Side-chain edits in a minibinder against a bacterial dUTP diphosphatase

A phenylalanine on a target helix was the landmark of this site, lying where the binder's N-terminal loop and first two helices converged. The target was dUTP diphosphatase from Bacteria candidate phyla, and the binder was an 80-residue helical miniprotein.

Target sequence: MDLRVTKLDPRAVIPEYKTSLAACFDLTVIEDAIVPAHQQVLLRTGLGFGIPKEHAMLIFSRSSTFMKFGVILANGVGMIDSDYSGETDEIFLAVLNPGMDDVKIQAGSRVAQAMIIERPTMRFVEGPAEDINRGSFGTTGGHGAPGV

Starting binder: GRKIDPALLESELELQARFAAAAPQPLAALRVYADVVAATREVVRERKPSQPPEDYERLEGFFDRLQRRIRERIEELARQ

Computed backbone of the complex, before any changes:
């Protein structure tokens, strides 16, 4: 399956899957940034994606991001819908510095990773709550409602 | 320099866990996220000398609980 990727900025870096086992591809930031202690900043990738219908893109910290930069993605896991695909729909990375000192992230750094997943199309149907004691396969074991 | 604010790290990792578990394909998302958490924990362990002992012990307990919850959820989903 092909994933359309567009450079919305000439500095953007086209991602690659690094290994045959990779579920994710890396996202590269295109500008230097300072991430002050205890703050979050928004980093540019300069990329847009043509995510296929019935799919979404999830964005996570890389395994090495905290080791290399001392930052993690902010505000949870990113989720990008297939309708975020216009010529101005750039992917940004929000990062948080939980450390006590400011850090610098250099342009060209691979700061996050992303994966494409299938997602079902759903219709909302109002109904009564199910008895949770009968739902042995539920996804709600203390994690809250589905979705964001 | 290498000191970590435990509350900020914990709250963001917990939020990320909730988002991964609520993703359209939670098994795939949680498998990726489990690796992120494990790598984050190793950095915290490498930075042990820079942490107050009580903060380090707090973070170790947090990671034990978070990784157990993620592992159990993955196992539950894999059985479906």

All structures and binding outcomes here came from computational prediction, and none was measured. Each step edited the binder and was compared with the parent, meaning the best design up to that point.

1. E12F made a far poorer predicted binder. In helix 1, E12 had rested against target I72, A74 and L96 and hydrogen-bonded to the backbone of N75 and G76. The variant could not be placed reliably on the target, perhaps because a rigid ring did not fit so close to that loop.

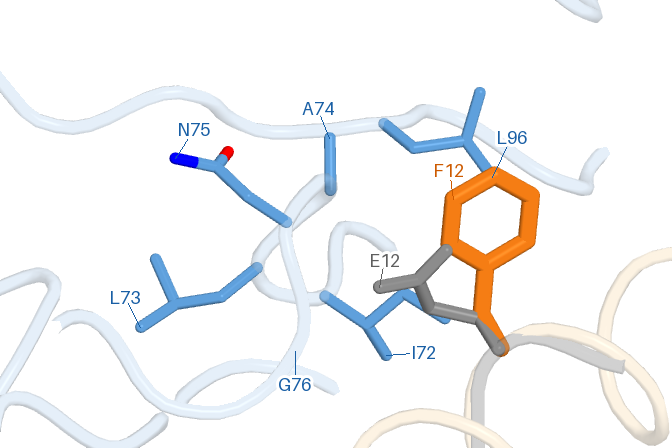
E12F beside target I72, L73, A74, N75, G76 and L96, with the old side chain gray, the new one orange and target residues blue. In every panel, a dashed line is a polar contact in that particular model; the text goes by what most predictions agree on, which may be fewer bonds.

2. Q80T left computed binding about level. Neither side chain made a lasting target contact from the binder's C-terminus. Binder F19 picked up a contact with target P146, without evident benefit, and the starting design remained the parent.

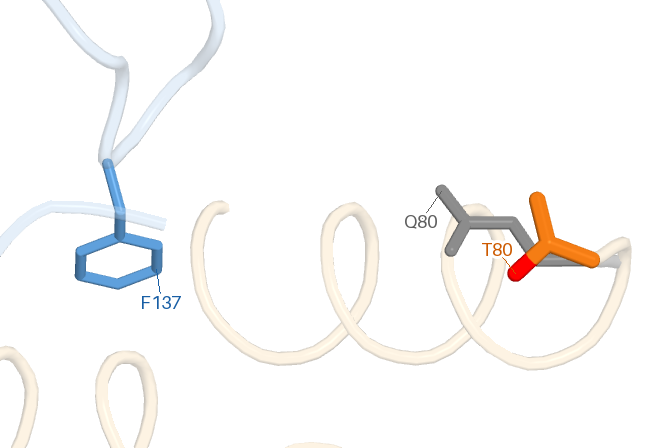
Q80T, shown with target F137.

3. L77F was not expected to alter affinity much, and was set aside. This helix 3 position had no stable contact with the target as leucine or phenylalanine, so the extra hydrophobic surface apparently had nothing to cover.

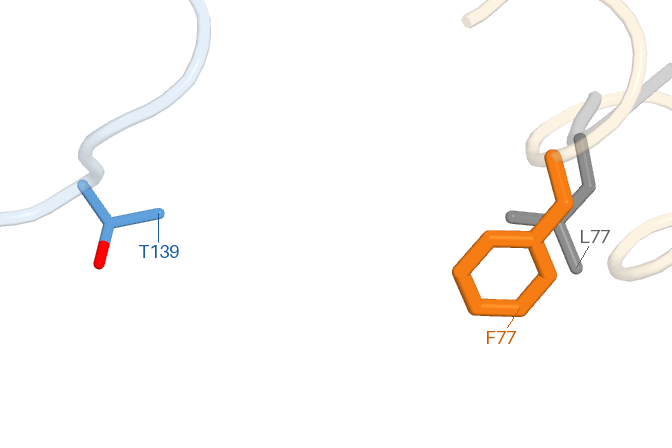
L77F, shown with target T139.

4. V43G improved the modelled interface greatly and gave a new parent. Valine in helix 2 had pressed against target F66 and M67, which glycine only grazed. Meanwhile, binder V44 gained contact with target F66, binder E46 with target M67, and binder L8 with target L96. Glycine usually costs helix stability, but removing the side chain probably let the neighbouring residues settle closer to the target.

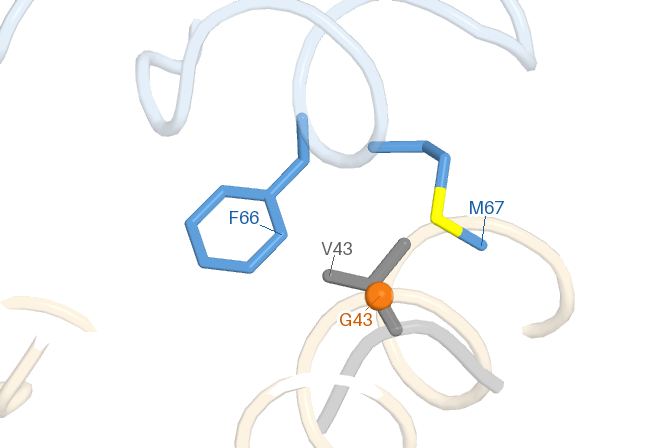
V43G beside target F66 and M67.

5. With L9Q, computed binding fell sharply. The helix 1 leucine had nestled among target F66, I72 and P98, and the variant had no dependable binding pose. A polar amide was probably a bad match for that hydrophobic patch, where it would shed water with little in return.

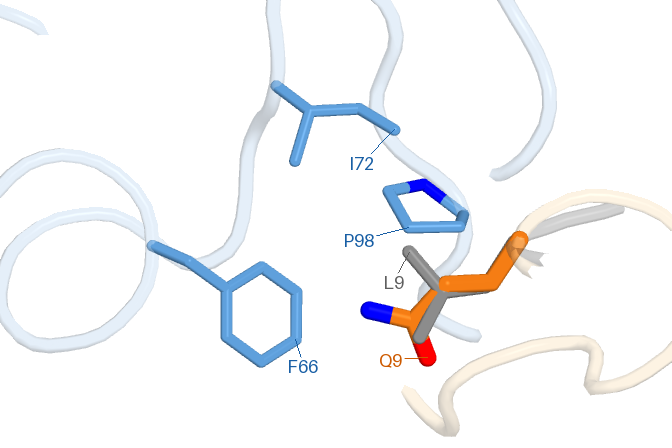
L9Q overlaid on the parent's pose, with target F66, I72 and P98.

6. V32L was expected to be a much weaker binder. From helix 2, valine had touched target C24, F60 and M115, whereas leucine kept C24 and F60 but lost M115. Both side chains are hydrophobic, so leucine's extra length and different branching were the likely trouble.

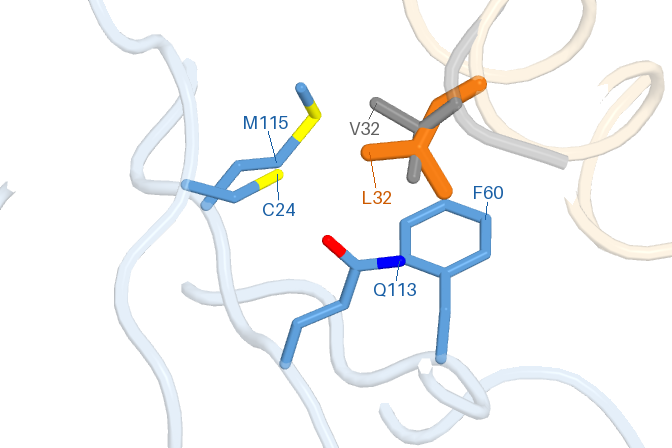
V32L among target C24, F60, Q113 and M115.

7. E12A made little difference to predicted affinity. Alanine still touched target I72, but gave up the packing against A74 and L96 and the hydrogen bonds to the N75 and G76 backbone. Those interactions may have only just repaid the cost of taking a charged group out of water. The parent kept E12.

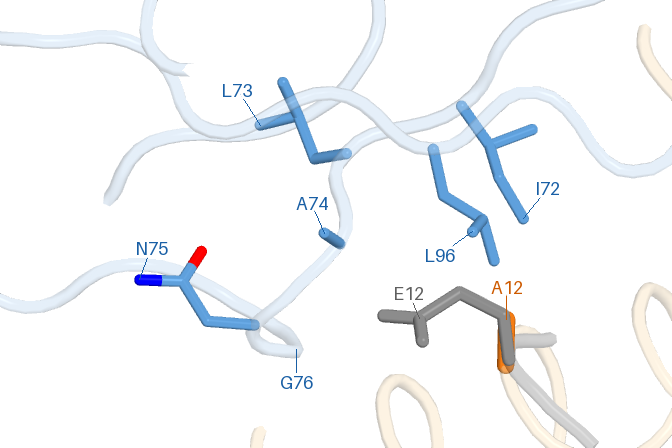
E12A next to target residues I72 to G76 and L96.

8. After K3R, the modelled interface was about as good as before, and lysine stayed. Both residues lay against target M100 and formed a backbone-to-backbone hydrogen bond with it, a link that does not call for a particular side chain.

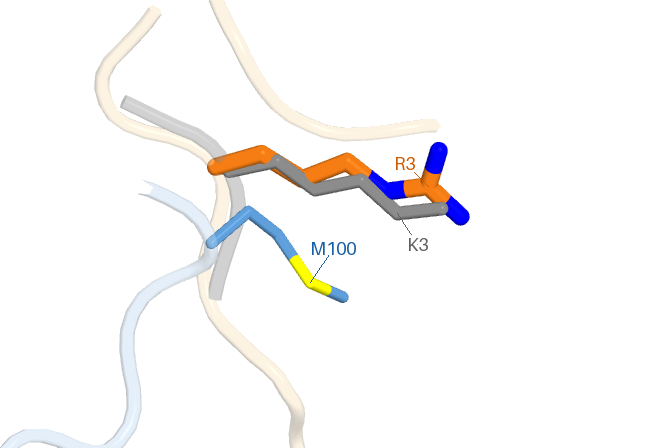
K3R beside target M100.

9. E12Y was expected to reduce affinity. Tyrosine retained the packing against target I72, A74 and L96 but lost the hydrogen bonds to N75 and G76, and binder L15 parted from target G76. Since alanine had lost the same bonds harmlessly, aromatic bulk was the likelier cause, both here and with phenylalanine.

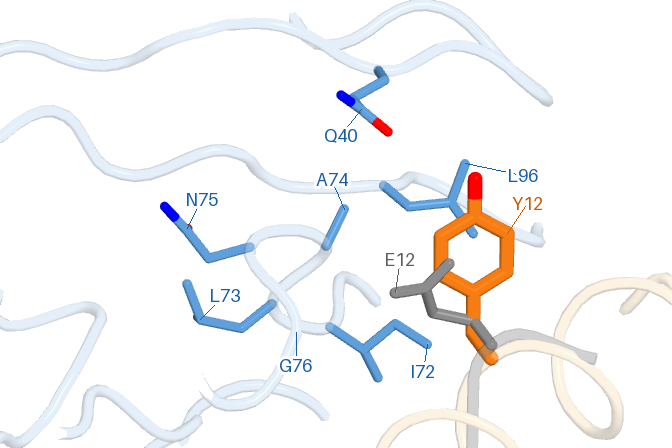
E12Y with target Q40, I72 to G76 and L96.

10. G43K caused the modelled interface to deteriorate severely. Glycine had only brushed target F66 and M67, and with lysine no trustworthy complex emerged. Taken with the valine result, this suggested too little room for a sizeable side chain, although the added charge may also have mattered.

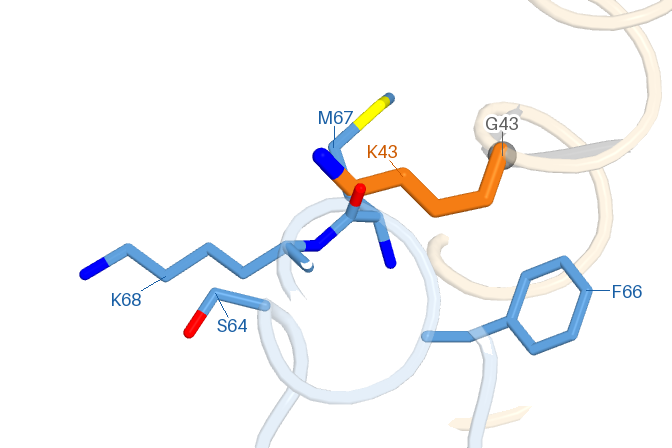
G43K overlaid on the parent's pose, with target S64, F66, M67 and K68.

11. V32A gave a much poorer predicted binder. Alanine reached target F60 but no longer C24 or M115. The losses extended to helix 1, where binder L9, L15 and F19 lost contact with target F66, G76 and V77, respectively. With both a larger and a smaller residue faring badly, valine appeared to supply a close fit that helped seat both helices.

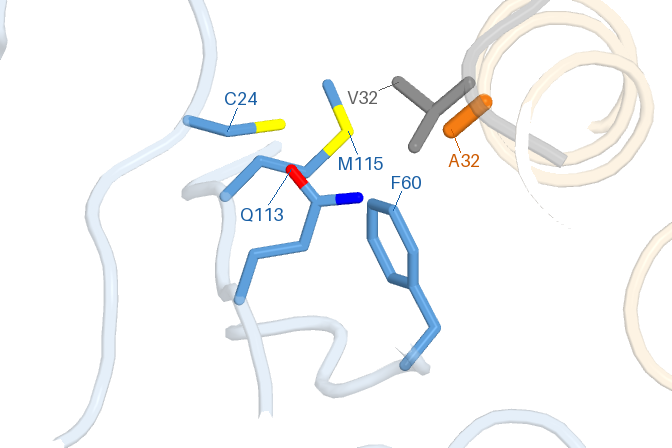
V32A among target C24, F60, Q113 and M115.

12. A28V left predicted affinity essentially unchanged and was not carried forward. Alanine in helix 2 had scarcely reached target M115, while valine packed against it. The fuller contact may have added little because binder V32 already covered part of that methionine.

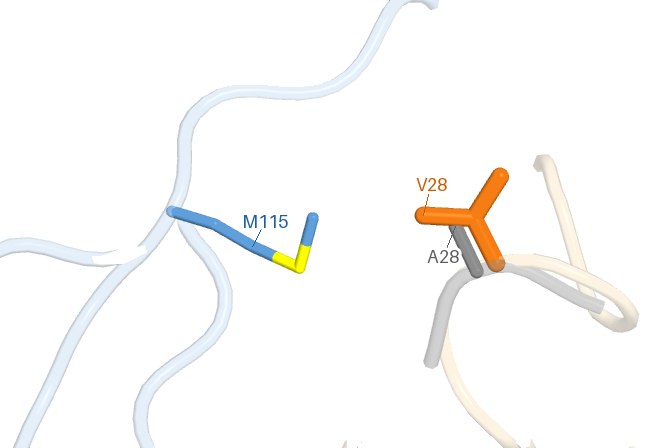
A28V beside target M115.

13. With Q16M, computed binding held steady. The helix 1 glutamine had hydrogen-bonded to the backbone of target L73 and touched G76, while methionine lay against N75. Target G76 also lost its hydrogen bond with binder E12 and its packing with binder L15 and F19. The contacts did not explain why this cost so little, and Q16 was retained.

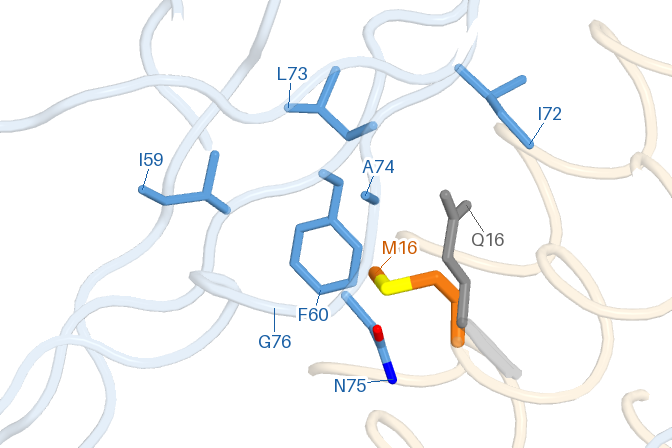
Q16M with target I59, F60 and I72 to G76.

14. D5K was expected to bind about as well as the parent, which kept aspartate. Either residue leaned on target H38 and made a main-chain hydrogen bond with target P98. Tolerance of a charge reversal suggested that the path of this binder loop mattered more than its charge here.

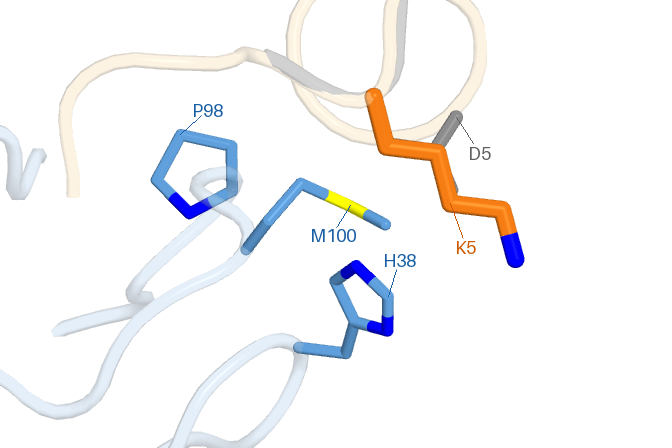
D5K near target H38, P98 and M100.

15. F19T produced a better predicted binder, which became the parent. The helix 1 phenylalanine had lain across target G76 and V77. Threonine instead hydrogen-bonded to the V77 backbone, and binder A23 gained contact with target L58. A small hydroxyl-bearing residue plausibly suited the available backbone of this target loop, though the bond and the reduced bulk could not be credited separately.

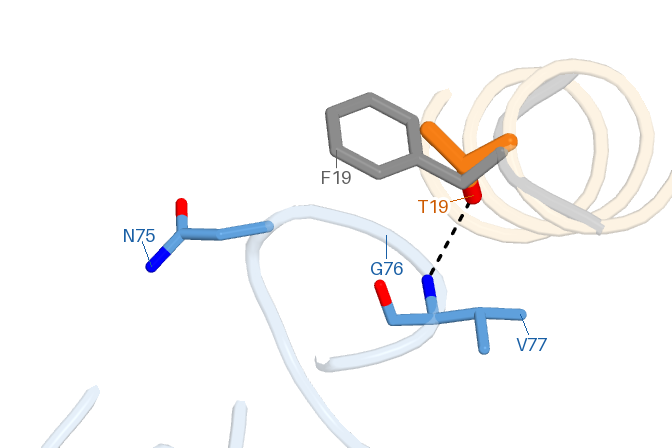
F19T beside target N75, G76 and V77.

16. L9E was expected to reduce affinity drastically. Where leucine had fitted against target F66, I72 and P98, glutamate left the binder without a credible docked position. As with glutamine, the likely cause was a polar group in a hydrophobic patch, this time carrying a full charge.

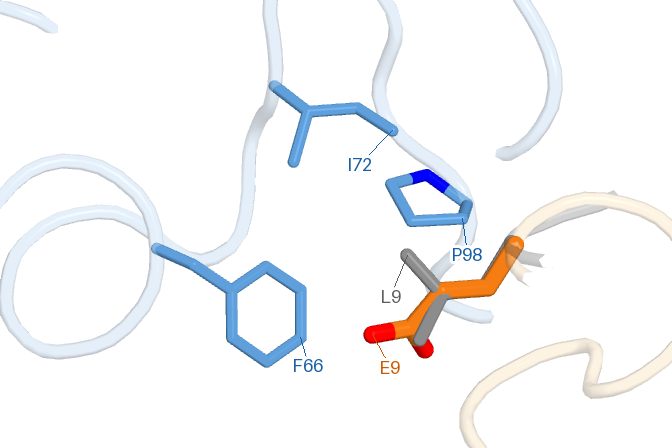
L9E overlaid on the parent's pose, with target F66, I72 and P98.

17. P24V lowered computed binding. Proline, in the loop between helices 1 and 2, had contacted target M79, I117 and R119. Valine kept I117 and R119 but lost M79, and binder A23 came away from target L58. Proline's constrained backbone probably held the loop in a shape that served both positions.

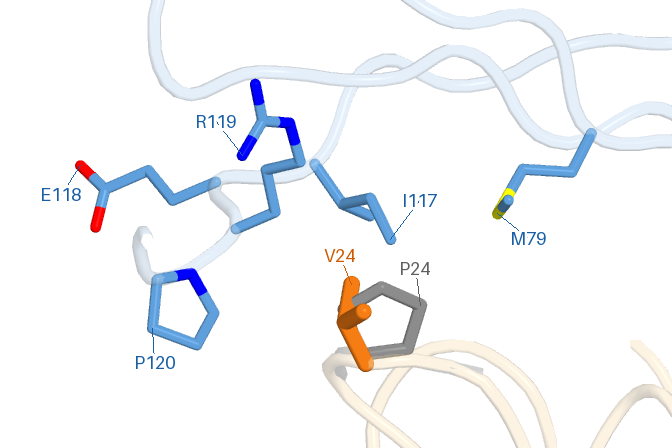
P24V with target M79, I117, E118, R119 and P120.

The best design overall carried V43G+F19T. It was a far better predicted binder than the start, and its interface was modelled with confidence. In that complex, binder R47 also lay against target F66 and hydrogen-bonded to the backbone of F66 and M67.

Final binder: GRKIDPALLESELELQARTAAAAPQPLAALRVYADVVAATREGVRERKPSQPPEDYERLEGFFDRLQRRIRERIEELARQ

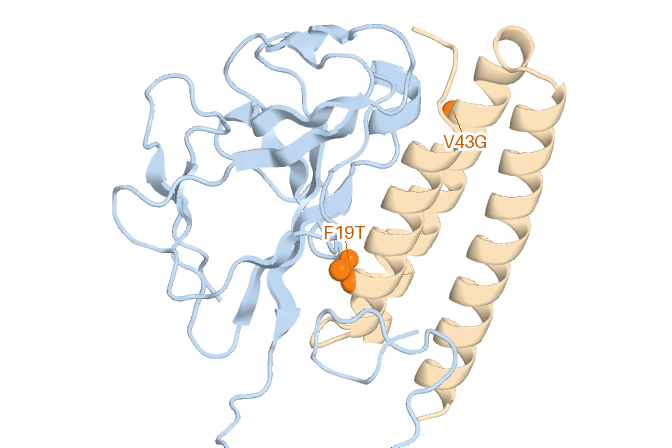
The final complex, with the target pale blue, the binder pale orange and the V43G+F19T positions as orange spheres.

For this target, the predictions favored well-fitted hydrophobic anchors: leucine at binder position 9 against target F66, I72 and P98, and valine at position 32 against target C24, F60 and M115. They preferred glycine at binder position 43, with its neighbours engaging target F66 and M67, threonine at 19 to meet the target V77 backbone, and proline at 24 against target M79, I117 and R119. The substitutions tried at binder positions 3, 5, 16, 28, 77 and 80 were tolerated, as was alanine at 12. The choices to avoid, by these predictions, were polar or charged residues at 9, aromatic rings at 12, valine at 24, a larger or smaller side chain at 32, and bulk at 43.